Q: What is the target?

A: It is a bacterial glutathione peroxidase, from a family of enzymes that reduce peroxides.

Q: The target sequence is MDQHSIYQLRAKNMAGEEISLEKYRGKVVLIVNTASKCGQAPQLEKLEELYQDYKKDGFVVLGFPCGQFAGQEPLEGEDIAEYCQINYGVSFPMFDKVDVRGPNTHPVFRFMASRQKNGKFSVRPWWNYYKFLVGRDGKVIDYWITYTQPDVPRIRKTIEKALAVGTPVE

The starting binder, a 69-residue minibinder, is PEELFNDPDLTPEQQQLFRDFFEAMQKYRRAKARGNEEEVAETIEKLEALQKAADDVGADALLTDFFAQ

A model of the two together, with the target as the first chain:
């Protein structure tokens, strides 16, 4: 039973195709609402560093562009991914632009906003670059706010602990 | 801002969290302006702790909605 997991959720990729988040079953997933023109956009480089450091162990970052905060995501579709790749070296998956609050909130962020759905917290981003960690079982572990840099030791330790679950060390 | 923090639909604990969050945000802004990296890090940790405390008392959506305006 996938109660409280992300695996029933879907999101559109940059080509407009619905991707089931079950695609990431068994991986530790960091979900981030991004904005390419935000003063915090250098976090994208640190997120890429985390992705490269841990991807071989089953870690992935999922970027969800959002234009709701001061209009700081003015680009659309594949232009977002291209801009982030060129300027910050981003190679982790980026999804189509979404709302993270209000009546048109994307199901992924509705999930994060409802303790009843996710079993742990009720959090809606109030700015860019909230970071939500999801374990190998698809259940939320923790989150960090805009100003917490993605590479701080407490985030790295939490990722490493989550990766250690269900993966025997040989 | 004080009138918003004294909303009668909020519990006293929720009202205090709004005041604490507002004060912490102002400290963060001042620390950034001064370039004091240690004080910046301390205020970021305080802001994050306050966000998580708001979640524990059911005020996180109200807090985030208020500051997203």
């Amino acid at each position: 039973m996938d109660q409280h997991s992300i695996y029933q959720l879907r999101a559109k990729n940059m080509a407009g195709e619905e991707i089931s988040l079950e695609k990431y079953r068994g991986k530790v997933v960091l979900i981030v609402n991004t904005a390419s023109k935000c003063g915090q956009a250098p976090q994208l480089e640190k997120l890429e560093e985390l992705y490269q450091d841990y991807k071989k162990d089953g870690f992935v970052v999922l970027g969800f562009p959002c234009g709701q905060f001061a209009g700081q995501e003015p680009l659309e579709g594949e232009d977002i991914a291209e801009y982030c790749q060129i300027n910050y070296g981003v190679s982790f998956p980026m999804f189509d632009k979404v709302d993270v609050r209000g009546p048109n909130t994307h199901p992924v962020f509705r999930f994060m906003a409802s303790r009843q759905k996710n079993g742990k917290f009720s959090v809606r981003p109030w700015w860019n670059y909230y970071k939500f960690l999801v374990g190998r079982d698809g259940k939320v572990i923790d989150y960090w706010i805009t100003y917490t840099q993605p590479d701080v030791p407490r985030i790295r330790k939490t990722i490493e602990k989550a990766l250690a679950v269900g993966t025997p060390v040989e | 801002p004080e009138e918003l923090f004294n909303d009668p639909d909020l519990t006293p604990e929720q009202q205090q969290l709004f005041r604490d969050f507002f004060e912490a945000m102002q400290k963060y802004r001042r620390a950034k302006a001064r370039g004091n990296e240690e004080e910046v890090a301390e205020t970021i940790e305080k802001l994050e702790a306050l966000q998580k405390a708001a979640d524990d008392v059911g005020a996180d959506a109200l807090l985030t909605d208020f500051f997203a305006q």

Which site is involved?

A: It includes the target's loop from Lys120 to Trp126, strand residues Tyr130 and Asp142 to Trp144, and loop residues Ile145, Tyr147 and Thr148, along with Arg101, Arg115 and Arg154. All structures and binding effects here are computed, and none has been tested experimentally. Each round mutates the template, meaning the best design so far.

Q: The first round puts alanine in place of Glu45, alanine in place of Lys52 and lysine in place of Asp56, all in the binder's third helix. What happens?

A: The variant ranks lower than the start. Neither can be placed reliably on the target, so there are no contacts to explain why. The starting design remains the template.

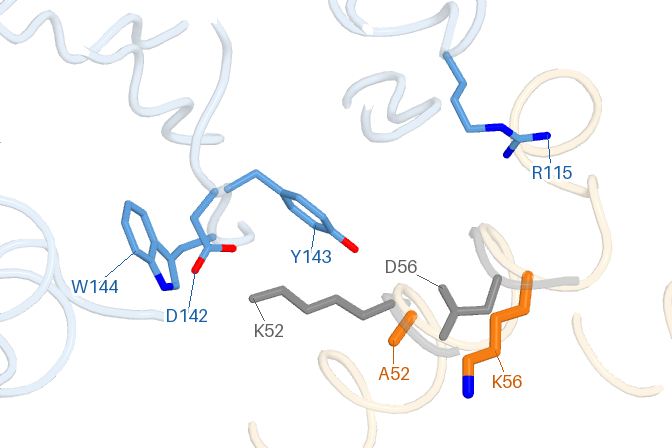
Alanine in place of Lys52 and lysine in place of Asp56 are shown with the target's Arg115, Asp142, Tyr143 and Trp144, with old side chains gray, new ones orange and target residues blue. Each close-up shows one of several predicted models, with close polar atoms joined by dashes; a bond that most other predictions lack is treated as absent in the text.

Q: What about valine in place of Glu48, tryptophan in place of Gln51, and glutamate in place of both Lys52 and Asp56?

A: This set is predicted to bind worse. These third-helix mutations leave the binder's position just as uncertain, giving no structural explanation, and they are dropped.

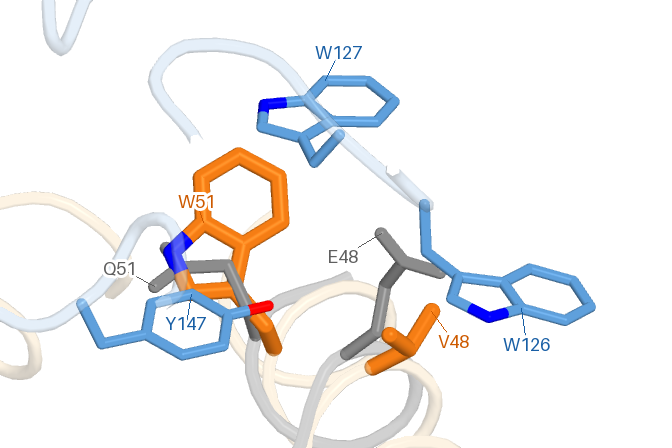
Valine in place of Glu48 and tryptophan in place of Gln51 appear with the target's Trp126, Trp127 and Tyr147, the old binder overlaid on the new pose.

Q: And phenylalanine in place of Tyr28, valine in place of Ile44 and methionine in place of Phe67?

A: Predicted binding is greatly improved, and the binder now settles into a defined position. Phe28, in its second helix, lies against the target's Tyr147. Val44, in the third, meets Tyr147 and Thr148, while Met67, in the fourth, rests on Trp126. Nonpolar side chains plausibly suit these aromatic surfaces, though no single mutation can be credited. All three enter the template.

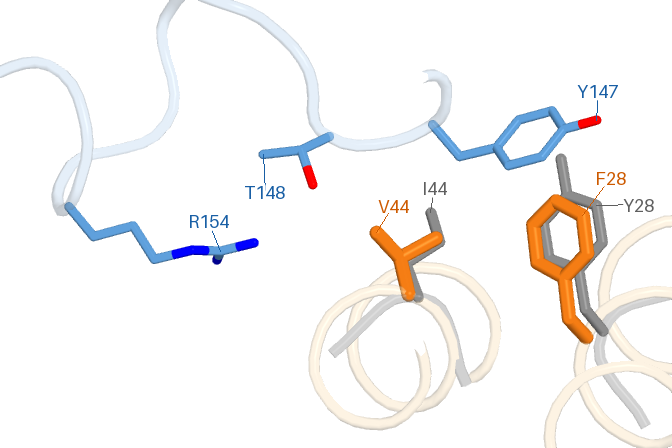
Valine in place of Ile44 and phenylalanine in place of Tyr28 are drawn with the target's Tyr147, Thr148 and Arg154.

Q: What does serine in place of Thr64, in the fourth helix, do?

A: It is predicted to strengthen binding. Threonine sits against the target's Trp126, whereas serine hydrogen-bonds to Arg101 and the backbone of Arg124. Losing the methyl group may free the hydroxyl to reach these partners. The binder's Gln51 also shifts its packing from Tyr130 to Ile145. Ser64 is kept.

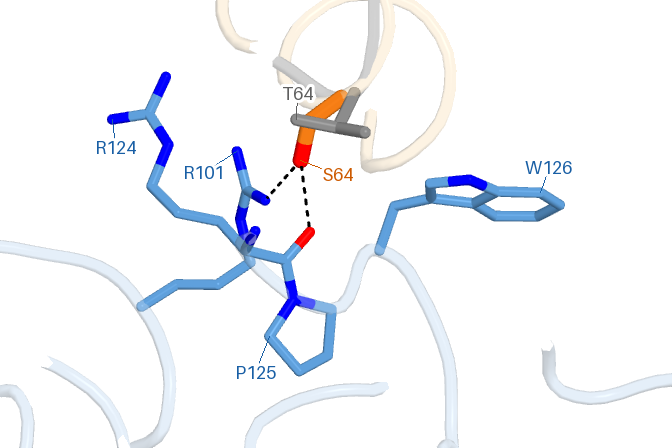
Serine in place of Thr64 is shown with the target's Arg101, Arg124, Pro125 and Trp126.

Q: How does aspartate in place of Ala61, in the same helix, fare?

A: It makes a better predicted binder. Alanine only grazes the target's Arg124. Aspartate lies along it, forms a salt bridge and adds a hydrogen bond involving backbone, so complementary charge probably helps. The binder's Asp56 also gains a salt bridge to Arg115, and its Asp60 a hydrogen bond to Ser122. Asp61 joins the template.

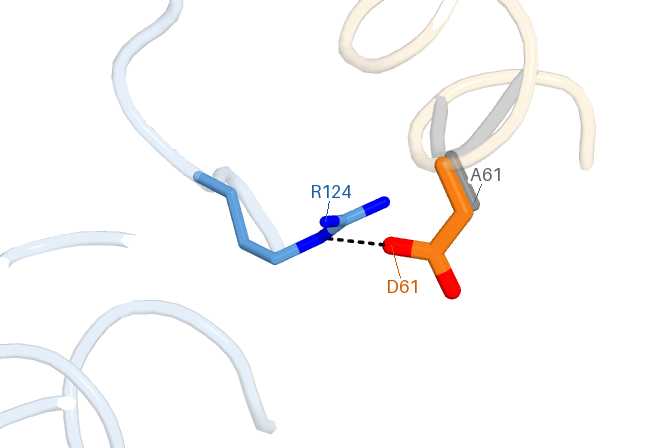
Aspartate in place of Ala61 appears with the target's Arg124.

Q: Next is histidine in place of Gln51, in the third helix.

A: That ranks far lower. Glutamine hydrogen-bonds to the target's Trp126 and Tyr130 and nestles against Tyr143 and Ile145. Histidine keeps all this and adds a hydrogen bond to Tyr143, so its own contacts do not explain the drop. The cost may lie nearby, where the binder's Asp56 loses Arg115 and its Asp55 and Asp60 lose contacts with Ser122. The template keeps glutamine.

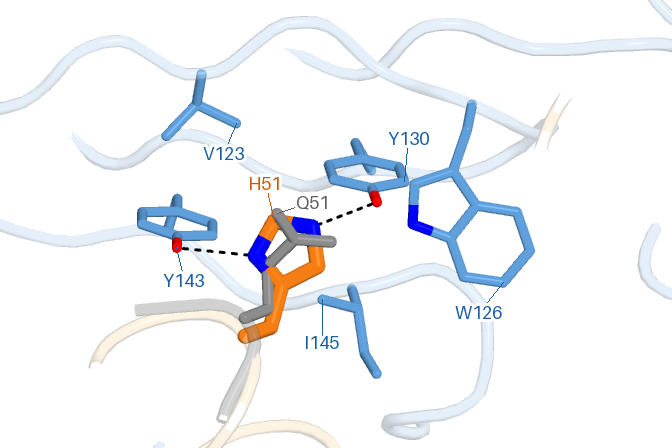
Histidine in place of Gln51 is drawn with the target's Trp126, Tyr130, Tyr143 and Ile145.

Q: What about lysine in place of Glu45?

A: It is predicted to weaken binding sharply. In this template, glutamate forms a salt bridge with the target's Arg154. Lysine still touches that arginine but brings a positive charge close to it, likely trading attraction for repulsion here. The binder's Asp55 and Asp60 also lose their hydrogen bonds to Ser122. Glu45 stays.

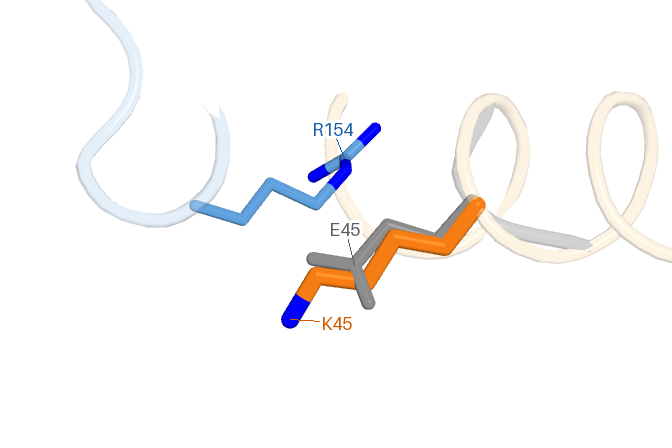
Lysine in place of Glu45 is shown with the target's Arg154.

Q: And glycine in place of Glu39, earlier in the third helix?

A: Predicted binding is essentially unchanged. Neither residue makes lasting contact with the target, which probably explains the tolerance. The binder's Met25 picks up contact with Trp126, to no evident benefit, and the mutation is not adopted.

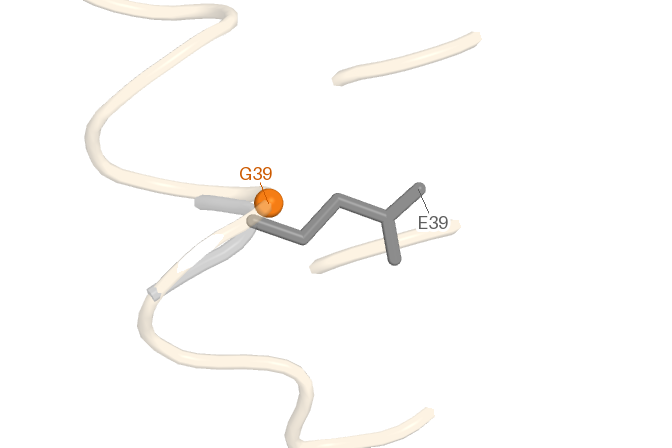
Glycine in place of Glu39 is shown, with no target residue near enough to draw.

Q: Now come leucine in place of Phe28, threonine in place of Asp55, isoleucine in place of Asp56 and tyrosine in place of Asp60.

A: Together they are predicted to bind much worse. Leu28 still meets the target's Tyr147, but Thr55 and Ile56 give up the aspartates' salt bridges to Arg115. Tyr60 exchanges a hydrogen bond to Ser122 for contacts with Val123, Arg124 and Trp126, while the binder's Ser64 loses its hydrogen bonds. The added bulk apparently cannot replace the lost polar contacts, though the blame cannot be divided. None is kept.

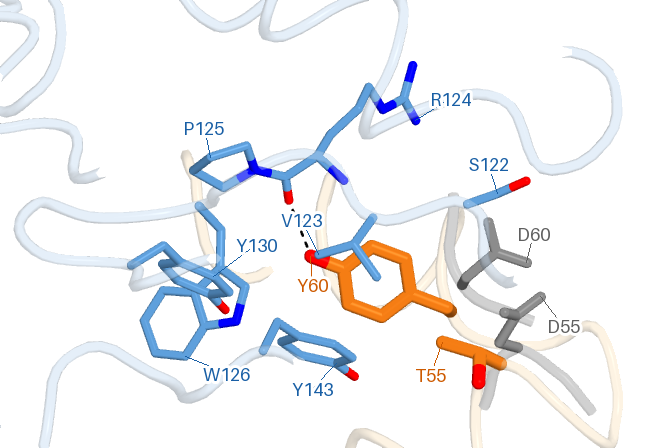
Tyrosine in place of Asp60 and threonine in place of Asp55 appear with the target's Ser122 to Trp126, Tyr130 and Tyr143.

Q: What happens with alanine in place of Gln51?

A: It is a poorer predicted binder. Alanine cannot make glutamine's hydrogen bonds to the target's Trp126 and Tyr130, and it only brushes Tyr143 and Ile145. It seems too short for this spot. The binder's Asp56 also loses its salt bridge, and the template stands.

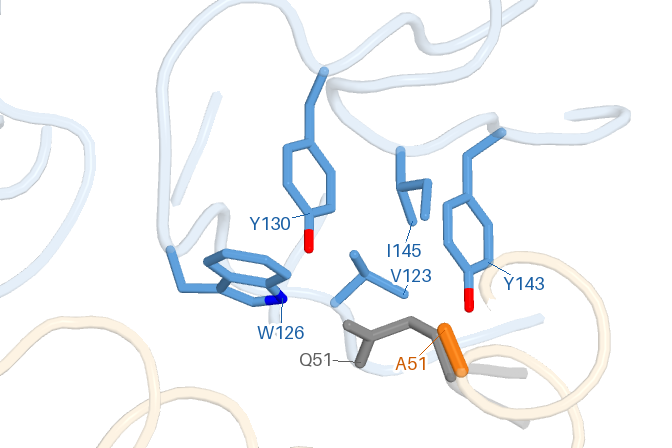
Alanine in place of Gln51 is drawn with the target's Trp126, Tyr130, Tyr143 and Ile145.

Q: And isoleucine in place of Glu48, one turn away?

A: Predicted binding is severely reduced. Glutamate lies against the target's Trp144 and Ile145, hydrogen-bonds to Thr148 and forms a salt bridge with Arg154. Isoleucine's side chain can make neither polar interaction, and the binder no longer has a dependable position. This suggests that the acid is an anchor, and Glu48 is retained.

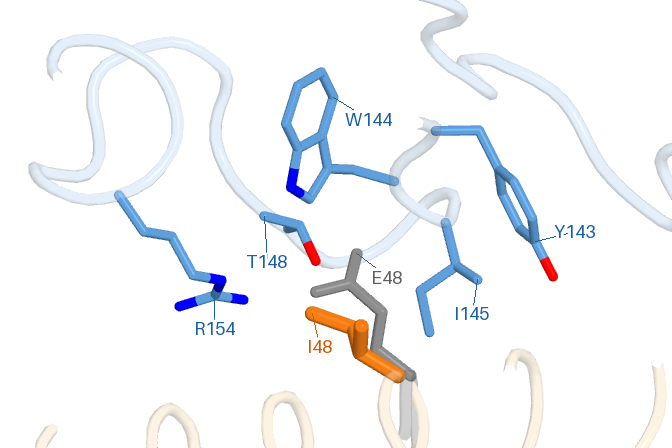
Isoleucine in place of Glu48 is overlaid on the earlier design's pose, with the target's Trp144, Ile145, Thr148 and Arg154.

Q: How about isoleucine in place of Leu47, histidine in place of Asp55, asparagine in place of Asp56 and isoleucine in place of Met67?

A: The combination ranks much lower. The isoleucines behave like their predecessors, with 47 skimming the target's Ile145 and 67 resting on Trp126. His55 reaches Phe121 and Tyr143, but both it and Asn56 forfeit salt bridges to Arg115. Although the binder's Asp60 takes up that arginine, its Gln51 loses Trp126 and Ile145. Removing the acids may again contribute. The set is discarded.

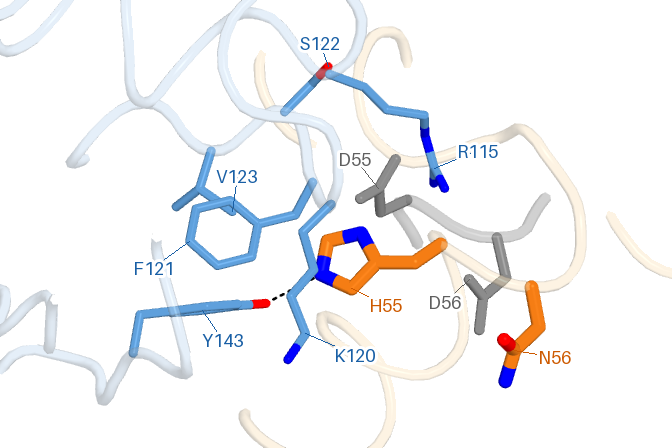
Histidine in place of Asp55 and asparagine in place of Asp56 are shown with the target's Arg115, Phe121, Ser122 and Tyr143.

Q: What of glutamine in place of Glu48, histidine in place of Asp60, alanine in place of Asp61 and glutamate in place of Asp65?

A: These are predicted to weaken binding greatly, and the binder's placement becomes uncertain. In the template, Glu48 pairs with the target's Arg154, Asp60 with Ser122, Asp61 with Arg124, and Asp65 with Arg101 and Arg124. Stripping three negative charges from a face that meets arginines is a plausible cause. The template is unaltered.

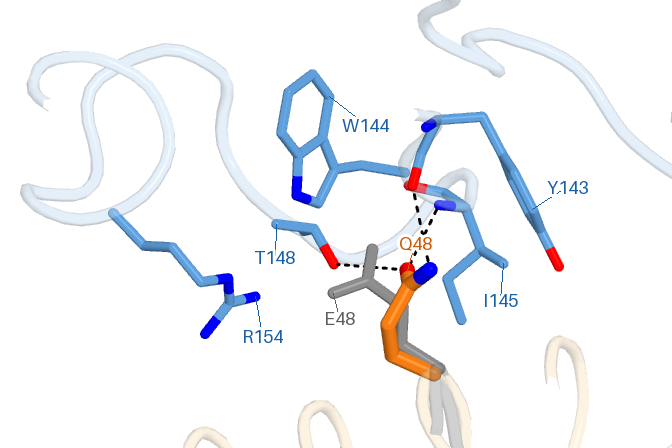
Glutamine in place of Glu48 appears with the target's Trp144, Ile145, Thr148 and Arg154.

Q: Then there are aspartate in place of Glu48, histidine in place of Gln51, valine in place of Ala54 and glycine in place of Asp60.

A: This variant is predicted to bind better. The shorter Asp48 preserves the links to the target's Thr148 and Arg154 and adds a hydrogen bond to the backbone of Ile145. His51 hydrogen-bonds to Tyr130 and Tyr143, though no longer to Trp126, and the binder's Lys52 gains a hydrogen bond with Tyr143. Val54, like the alanine, has no persistent contact. Gly60 gives up Ser122, and Asp56 loses Arg115.

Histidine alone ranks far lower, so its effect appears to depend on its neighbors. No one mutation earns the credit, and all four enter the template.

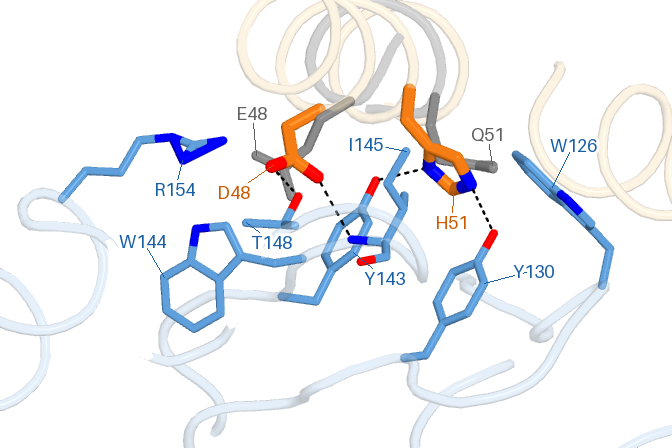
Histidine in place of Gln51 and aspartate in place of Glu48 are drawn with the target's Tyr130, Tyr143, Ile145, Thr148 and Arg154.

Q: What follows from arginine in place of Lys32, lysine in place of Glu45 and arginine in place of Lys46?

A: Predicted binding is strongly reduced. Lys32, in the second helix, has only slight contact with the target's Gln40, and Glu45 now rests against Arg154 without a salt bridge. None of the new residues holds a steady contact. The binder's Asp48 loses Trp144, Ile145 and Thr148, which may account for the drop. These mutations are left out.

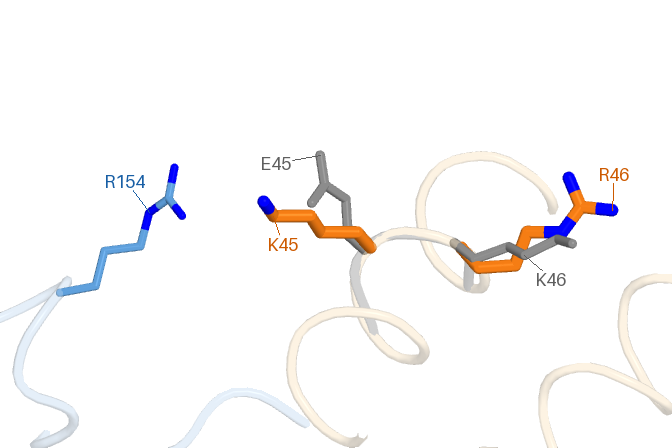
Lysine in place of Glu45 and arginine in place of Lys46 appear with the target's Arg154, the old binder overlaid on the new pose.

Q: And arginine in place of Gln15, alanine in place of Arg34 and lysine in place of Glu45?

A: The design ranks about the same. Positions 15 and 34, in the second helix, have no stable target contact before or after. Lys45 lies against the target's Arg154 as glutamate does. With no salt bridge to lose in this template, lysine is evidently tolerable in some combinations, so it cannot simply be blamed for the previous round. The template does not change.

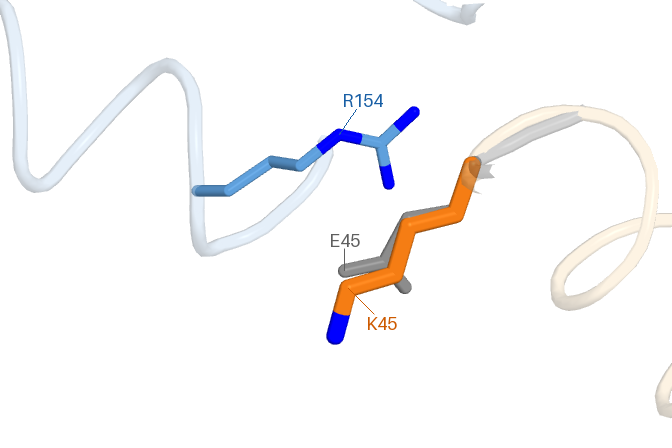
Lysine in place of Glu45 is drawn with the target's Arg154.

Q: Which design is best overall?

A: It is the template carrying Phe28, Val44, Asp48, His51, Val54, Gly60, Asp61, Ser64 and Met67. It is predicted to bind far better than the start, with a confidently modeled interface.

Its sequence is PEELFNDPDLTPEQQQLFRDFFEAMQKFRRAKARGNEEEVAETVEKLDALHKAVDDVGAGDLLSDFMAQ

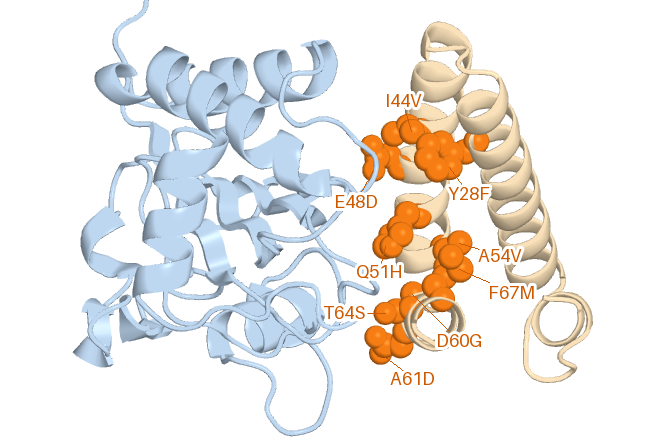
The whole final complex shows the target in pale blue and the binder in pale orange, with side chains that differ from the start as orange spheres.

Q: What does this target want from a binder?

A: The predictions favor acids facing its arginines: binder position 48 at Arg154, 55 at Arg115, 61 at Arg124, and 65 at Arg101 and Arg124. The binder's Lys52 supplies the opposite charge for Asp142.

They also favor nonpolar side chains at 25, 28 and 44 around the target's Tyr147, and at 67 against Trp126. Position 64 suits a small hydrogen-bonding serine. Position 51 suits a polar side chain long enough to reach Tyr130 and Tyr143, with the choice of glutamine or histidine depending on its neighbors.

The predictions argue against removing the acid at 48, shrinking 51 to alanine, or replacing the acids at 55 and 56 together. Lysine at 45 is risky, particularly where it displaces a salt bridge to Arg154.